# Designing a nanobody against an Acinetobacter YCII-related domain-containing protein

The target, a YCII-related domain-containing protein from Acinetobacter: MYIIQLQYQKPLEEVDVYLRDHVKWLKQQFECGHFIAAGRKDPVTGGVLFAKNMPLAELEEILKLDPFQAVAQYDITKLDVGLTHADFENLKGI

The starting nanobody, numbered sequentially along its chain: EVQLVESGGGLVQPGGSLRLSCAASGRLDSDSAMAWFRQAPGQEREFVAGINWNGRQILYADSVRGRFTNSRDNSKNTLYLQMNSLRAEDTAVYYCAAGDWLQLFYSTGPKNLDYWGQGTLVTVSS

The predicted pose of the binder on its target:
């Protein structure tokens, strides 16, 4: 799986301009099965996305469609989950 | 379409408590949020508290954290705000609002919510 960290590069007022379209894009990616989870950082400096394993180039094309490209930088980490709690075994091998 | 009606406002002394209610009519889905905003005279509406559909995620403004408790009862389609340790600066018209959870979760601005109540006045004064 991939961990994608978004770091806001603009004030929250400017980020908010793109929020409706970002949420629409995000829901489409969950519908397609590309994303596993999405969250907001605390404190609110950006967000974090969890994506299923796929070719990196495909992930990068998906992220280019995110309206938050105008207001955030993206950091991609590939994660191979080796150990889970029993209730979260479905995180392995994705 | 959702209609929201607030109740429970009133006059209370500093250090006192009030409980606000918001009755929702119409259907809210699992993507929904309900929230409280407030507006003091001469100020913009500010976020107070928000809650997702199943009540597992609750957001608070820093100014009310630890004093206010946001909750919902889906069997009654009702949102509650328990306000404790009230201060003069809590004096405002309190609004119930509803909209998309993800939009509220990522930004607590009032334009991210689609439905609004008429408001209930809370006055904290000795």
């Amino acid at each position: 799986m991939y961990i994608i960290q978004l770091q806001y590069q603009k004030p929250l007022e400017e980020v908010d301009v793109y929020l409706r379209d970002h949420v629409k894009w995000l829901k489409q990616q969950f519908e397609c099965g590309h994303f596993i989870a999405a969250g907001r950082k605390d404190p609110v400096t950006g967000g974090v996305l969890f994506a299923k394993n796929m070719p990196l180039a495909e992930l990068e094309e998906i992220l280019k469609l995110d309206p938050f490209q105008a207001v955030a930088q993206y950091d991609i980490t590939k994660l191979d989950v080796g150990l889970t709690h029993a209730d979260f075994e479905n995180l392995k091998g994705i | 379409e959702v209609q929201l009606v607030e109740s429970g406002g009133g006059l209370v002394q500093p250090g006192g408590s009030l409980r606000l209610s918001c009755a929702a009519s119409g259907r809210l889905d699992s993507d929904s949020a309900m929230a409280w905003f407030r507006q003091a005279p001469g100020q913009e509406r500010e976020f107070v508290a928000g809650i997702n559909w199943n009540g597992r995620q609750i957001l608070y403004a820093d100014s009310v954290r630890g004093r206010f408790t946001n909750s919902r009862d889906n069997s009654k389609n009702t949102l509650y705000l328990q306000m404790n340790s009230l201060r003069a600066e809590d004096t405002a018209v309190y609004y119930c609002a509803a909209g998309d959870w993800l939009q509220l979760f990522y930004s607590t601005g009032p334009k991210n919510l689609d439905y609004w109540g008429q408001g209930t006045l809370v006055t904290v004064s000795s």

All structures are computed, and every statement about binding is a prediction drawn from them rather than a measurement.

## Round 1: D100S

Binder D100, in CDR3, forms a salt bridge with K27 on a target helix. With serine there, predicted binding is weaker, and the starting design remains the incumbent, the best so far. The variant has no reliable pose, which suggests that the negative charge helps position the loop.

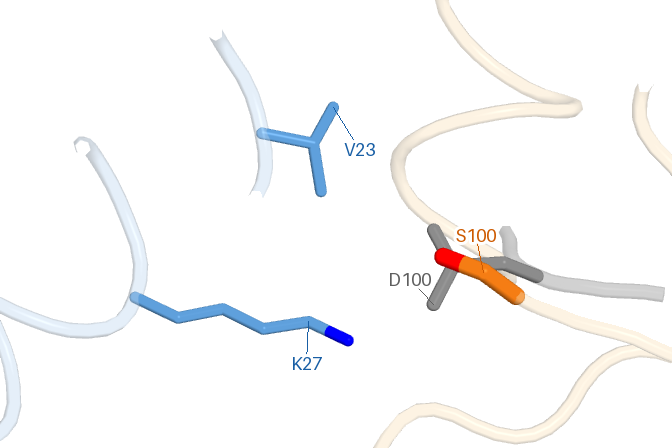
D100S beside target V23 and K27, with the old side chain in gray, the new one in orange and target residues in blue. Throughout, dashed lines are the polar contacts of just the one model drawn; the description keeps to bonds found in a majority of the models.

## Round 2: S107I

In CDR3, S107 hydrogen-bonds to target D16. The isoleucine variant outperforms the incumbent in silico and replaces it. I107 gives up the hydrogen bond but rests against target V15, D16 and L19. Covering this largely nonpolar helical surface is probably worth more than an exposed polar bond.

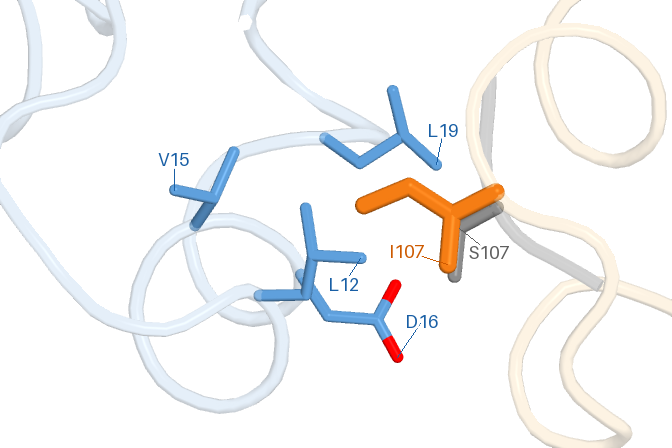
S107I with target L12, V15, D16 and L19.

## Round 3: Q103L, G109S and P110R

Within CDR3, Q103 lies against target L19, R20 and V23, while G109 and P110 make no lasting contact. The combination comes out ahead in the prediction, and all three substitutions are kept.

L103 covers the same residues with a wholly nonpolar side chain, S109 hydrogen-bonds to target D16, and R110 has no regular partner. Binder K111 also gains a salt bridge with D16. Better hydrophobic matching and added polar contacts may both help, but their shares cannot be separated.

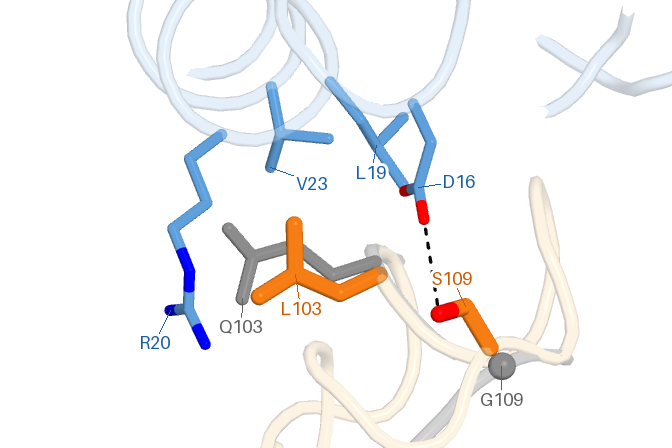
Q103L and G109S with target D16, L19, R20 and V23.

## Round 4: L59Q and N112H

L59, in CDR2, only grazes target R40, and N112, in CDR3, hydrogen-bonds to target D16. Predicted binding is essentially unchanged, so the incumbent stays. Q59 is just as peripheral and H112 preserves the hydrogen bond. The binder loses the S109 bond to D16 and the D114 salt bridge to target R20, apparently at little net cost.

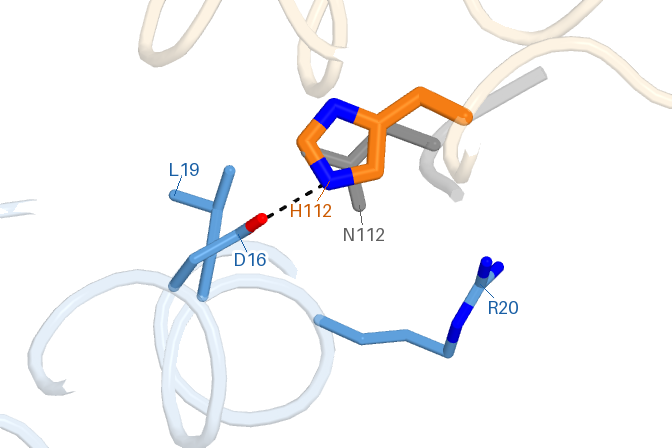
N112H with target D16, L19 and R20.

## Round 5: Y106D

The ring of Y106, in CDR3, sits between L19 on the target's helix and G39 and R40 on its strand. Aspartate is predicted to impair binding severely and is discarded. No dependable pose emerges. A short, charged side chain presumably cannot fill the ring's space, even with an arginine nearby.

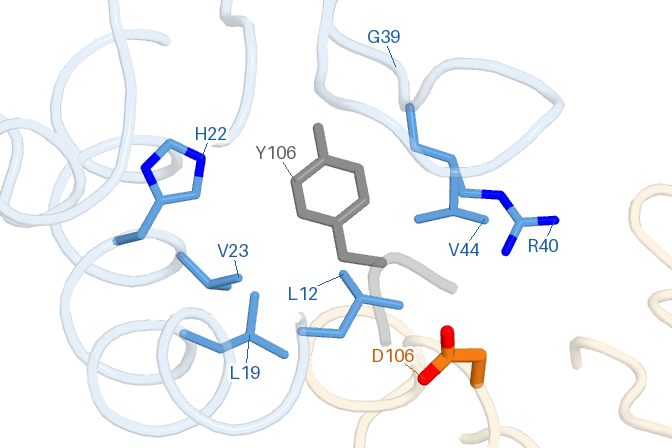
Y106D, laid onto the earlier design's pose, with target residues including L19, V23, G39 and R40.

## Round 6: N54S, I107S and K111N

N54, in CDR2, has no consistent target contact, while I107 covers target V15, D16 and L19. K111, in CDR3, lies against D16, forms a salt bridge with it and makes a backbone hydrogen bond to target R20. This variant underperforms in silico and is dropped.

S54 remains unengaged, S107 hydrogen-bonds to D16, and N111 retains only the backbone bond. Binder S109 and N112 lose their bonds to D16. Reduced packing and the missing charge pair are both plausible causes.

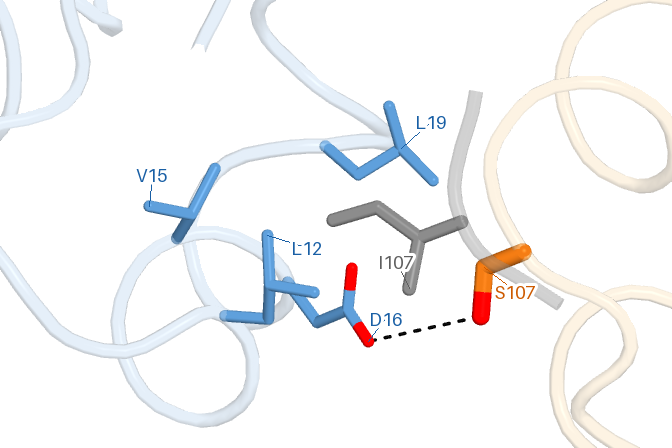
I107S with target L12, V15, D16 and L19.

## Round 7: I107M, K111V and D114S

Here I107 contacts target V15, D16 and L19, K111 engages target D16 and R20, and D114, also in CDR3, forms a salt bridge with R20. The variant falls far behind in the prediction and is set aside. Its placement is uncertain. Removing the charged partners of D16 and R20 together may be responsible, though methionine could also fit poorly.

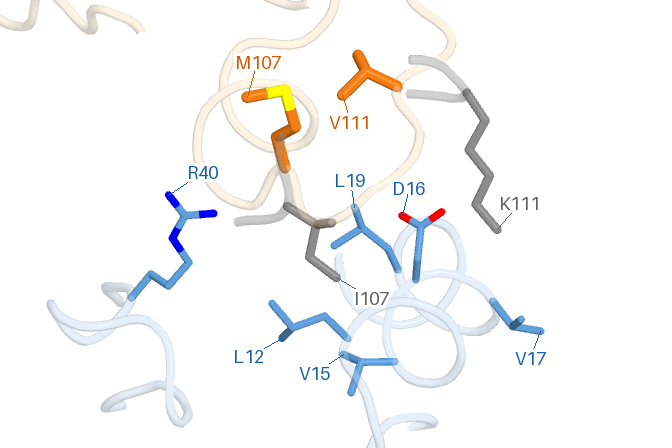
I107M and K111V with target residues including L12, V15, D16 and L19.

## Round 8: F105E, Y106N and N112W

F105, in CDR3, leans on target G39 and R40 and makes a backbone hydrogen bond to R40. Y106 contacts those residues and target L19, while N112 bonds to target D16. Predicted binding is much weaker, leaving the incumbent in place. The variant finds no convincing pose. Losing both aromatic rings is a likely cause, but the bulky tryptophan may contribute.

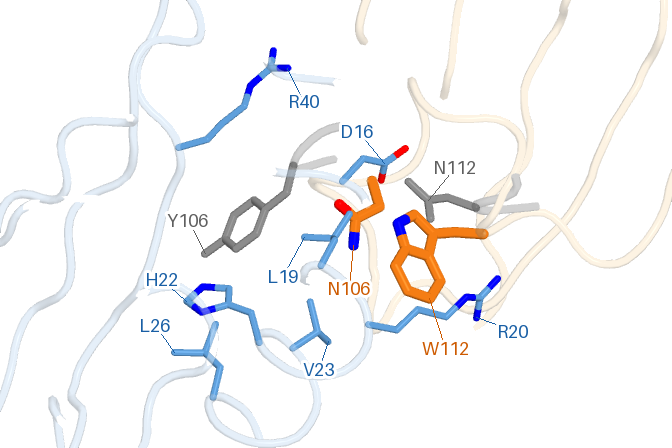
Y106N and N112W, laid onto the earlier design's pose, with target residues including D16, L19, R20 and R40.

## Round 9: F105V

This substitution changes only F105, the ring against target G39 and R40. Valine underperforms by a wide margin in silico and is not kept. With no trustworthy pose, the reason is tentative, but hydrophobicity alone seems insufficient. A short, branched side chain lacks the reach and flat face of phenylalanine.

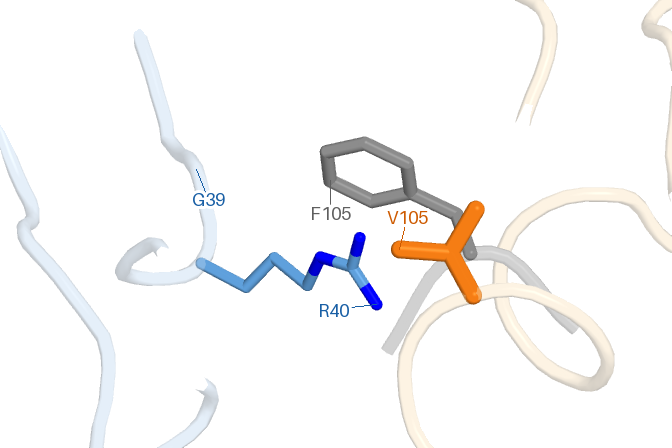
F105V, laid onto the earlier design's pose, with target G39 and R40.

## Round 10: L103W

Binder L103 nestles against target L19, R20 and V23. With tryptophan, the design comes out far behind in the prediction and is rejected. It cannot be placed with confidence. Glutamine and leucine both fit here, so the indole is probably too large.

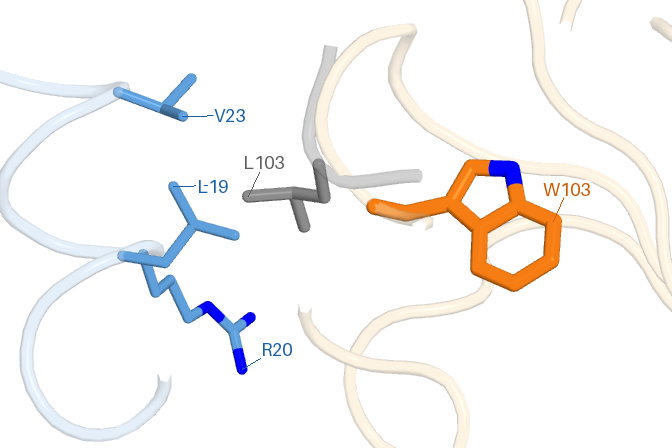
L103W with target L19, R20 and V23.

## Round 11: N52E

N52, in CDR2, makes no persistent contact with the target. Glutamate is predicted to improve binding, and this variant becomes the incumbent. E52 has no stable target partner either, so the contacts do not explain the gain.

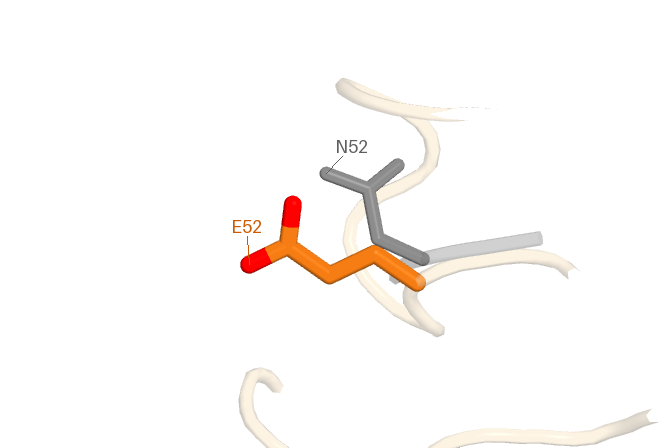
N52E, with no target residue close enough to be drawn.

## Round 12: I107S and S109P

In the new incumbent, I107 reaches target L12 as well as V15, D16 and L19, and S109 hydrogen-bonds to D16. The pair of substitutions gives weaker predicted binding and is not retained.

S107 now makes a backbone hydrogen bond to target R40, and P109 has no lasting contact. Binder T108 touches L12 and bonds to R40, binder R110 approaches the like-charged R40, and K111 loses its backbone bond to target R20. The loop appears to shift, with new contacts that do not repay the old.

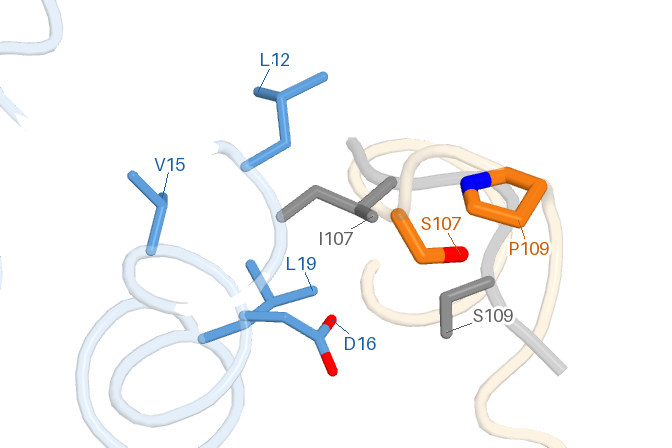
I107S and S109P with target L12, V15, D16 and L19.

## Round 13: I107S

Serine alone now replaces I107, which covers target L12, V15, D16 and L19. The variant comes out behind in the prediction, and isoleucine stays. S107 bonds to D16, while binder S109 and N112 lose their bonds to it. Isoleucine therefore seems both to cover nonpolar surface and to hold its neighbours in position.

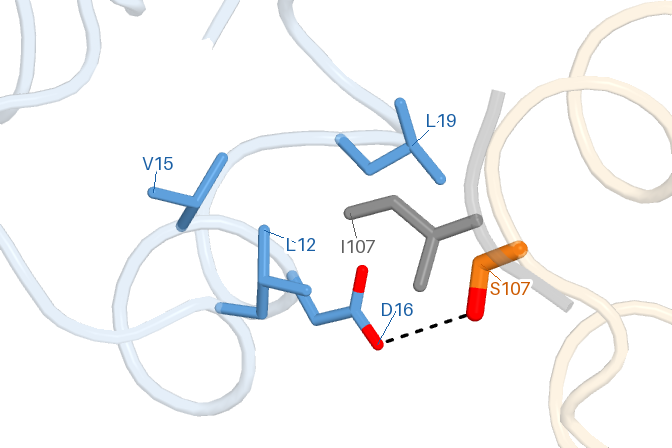
I107S alone, with target L12, V15, D16 and L19.

## Round 14: F105L, T108N and K111E

Binder F105 rests on target R40 and bonds to it through the backbone. T108, in CDR3, has no regular contact, and K111 makes a backbone bond to target R20. Together the substitutions are predicted to impair binding greatly, and none is adopted.

L105 keeps the backbone bond but loses the packing, and E111 disengages. N108 touches target L12 and hydrogen-bonds to target D16, and binder Y106, S109 and N112 gain backbone bonds. However, L103 leaves target V23, while Y106 loses target L19 and its bond to the target G39 backbone. The added hydrogen bonds apparently cannot replace the lost packing.

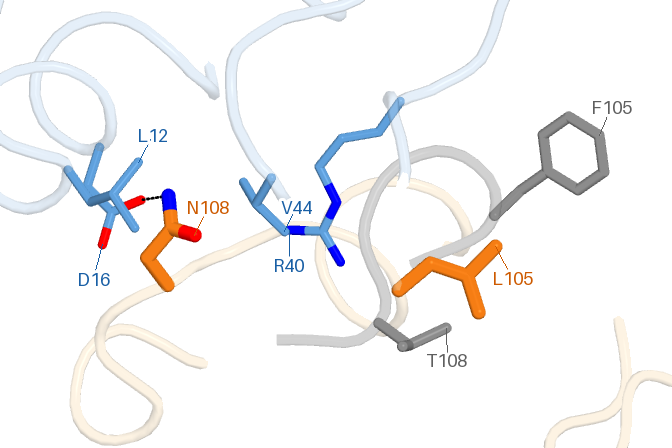
T108N and F105L, with the old binder laid onto the new pose, beside target L12, D16, R40 and V44.

## Round 15: N112M

The amide of binder N112 hydrogen-bonds to target D16. With methionine, predicted binding is far weaker, so asparagine is retained. M112 lies against D16 and target L19 without that bond. Since histidine kept the bond in the neutral round 4 variant, this position probably needs a hydrogen-bond donor.

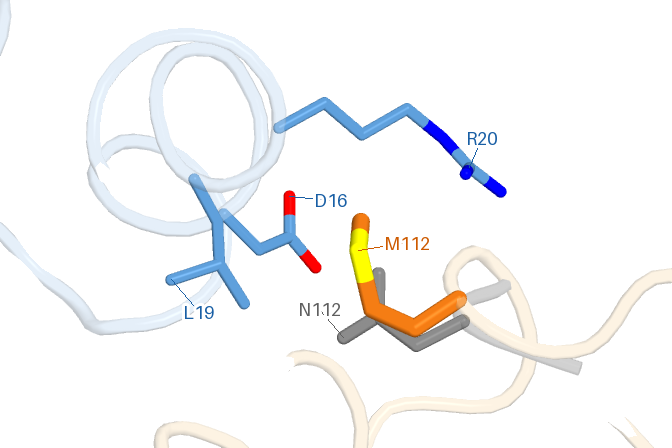
N112M with target D16, L19 and R20.

## Round 16: Q57R and T108P

Neither Q57, in CDR2, nor T108, in CDR3, contacts the target consistently. The variant outperforms the incumbent in silico, and both substitutions are carried forward. The new residues also lack lasting contacts, but D31, in CDR1, regains a salt bridge with target K27 that the starting design had. Proline might steady CDR3, although neither substitution is tested alone.

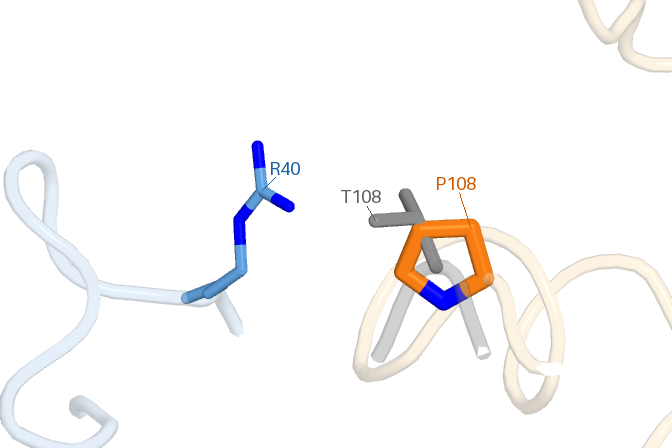
T108P with target R40.

## Round 17: Y106H, K111D and N112T

Binder Y106 contacts target L19, G39 and R40 and hydrogen-bonds to the G39 backbone. K111 engages target D16 and R20, and N112 bonds to D16. This combination underperforms heavily in silico and is discarded. No reliable pose is obtained. Histidine may underfill the tyrosine site and D111 may repel D16, but no single substitution can be blamed.

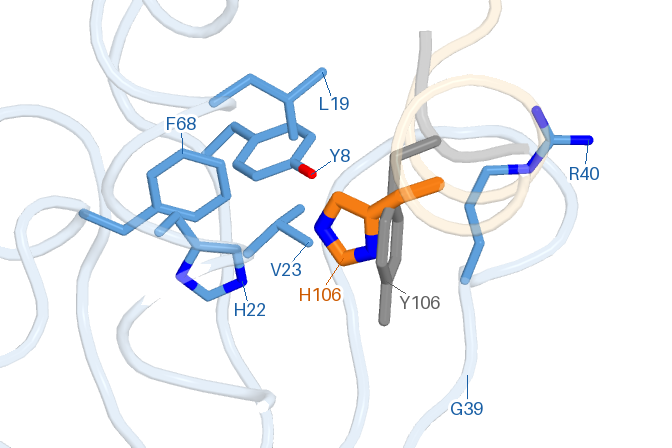
Y106H with target residues including L19, H22, V23, G39 and R40.

## Round 18: S109D

The hydroxyl of binder S109 bonds to target D16. Aspartate is predicted to impair binding, and the incumbent stands. D109 brings a negative charge close to D16, while binder Y106 loses its bond to target G39 and I107 loses target L12. Repulsion plausibly displaces the loop.

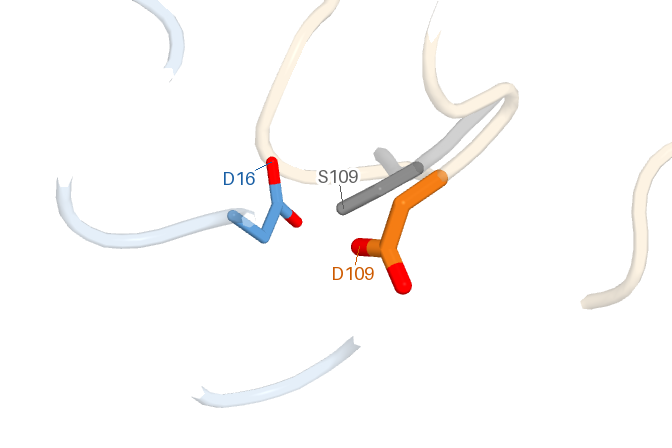
S109D with target D16.

## Round 19: F105L and N112G

Binder F105 lies on target R40 and makes a backbone bond to it, while N112 bonds to target D16. The variant comes out well behind in the prediction, by a large margin, and is not kept. L105 retains only the backbone bond, G112 merely brushes target R20, and binder I107 loses target L12. Losing either the ring or the donor could account for the decline.

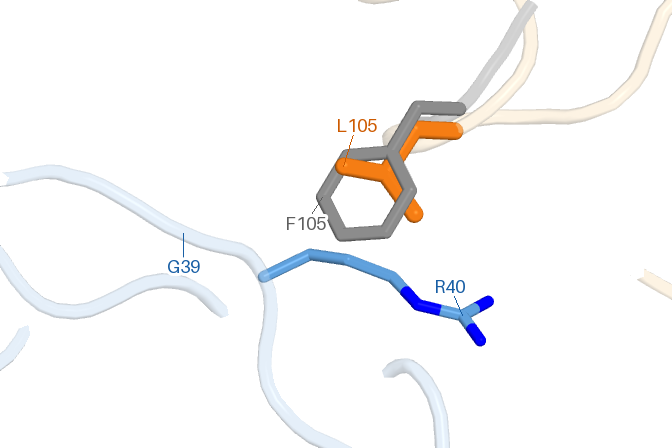
F105L with target G39 and R40.

## The resulting design

The best design is the incumbent from round 16, carrying N52E, Q57R, Q103L, S107I, T108P, G109S and P110R. Its modelled interface is confident, and its predicted binding is much stronger than that of the starting nanobody.

Its sequence: EVQLVESGGGLVQPGGSLRLSCAASGRLDSDSAMAWFRQAPGQEREFVAGIEWNGRRILYADSVRGRFTNSRDNSKNTLYLQMNSLRAEDTAVYYCAAGDWLLLFYIPSRKNLDYWGQGTLVTVSS

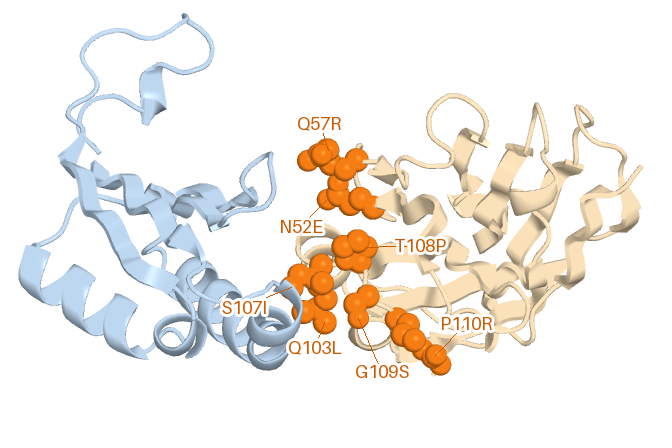
The final complex, with the target in pale blue, the binder in pale orange and side chains that differ from the start as orange spheres.

## What the target wants from a binder

The predictions favor a CDR3 that lays fitted hydrophobic side chains along the target's helical surface and neighbouring strand. Binder L102 covers target V23 and K27, a medium-sized residue such as L103 suits L19, R20 and V23, and I107 covers L12, V15, D16 and L19. Aromatic rings are preferred at binder 105 and 106, with phenylalanine against target R40 and tyrosine bridging L19 and the strand.

Around this core, the predictions favor complementary polar groups. Binder D31 and D100 pair with target K27, and binder D114 with target R20. Target D16 is met by hydrogen-bond donors at binder 109 and 112 and by K111, although the lysine's contribution is never isolated.

The models argue against tryptophan at binder 103, small side chains at 105 or 106, serine at 100 or 107, a nonpolar residue at 112, and negative charge beside target D16. Additional hydrogen bonds are not favored when they come at the expense of the packed core.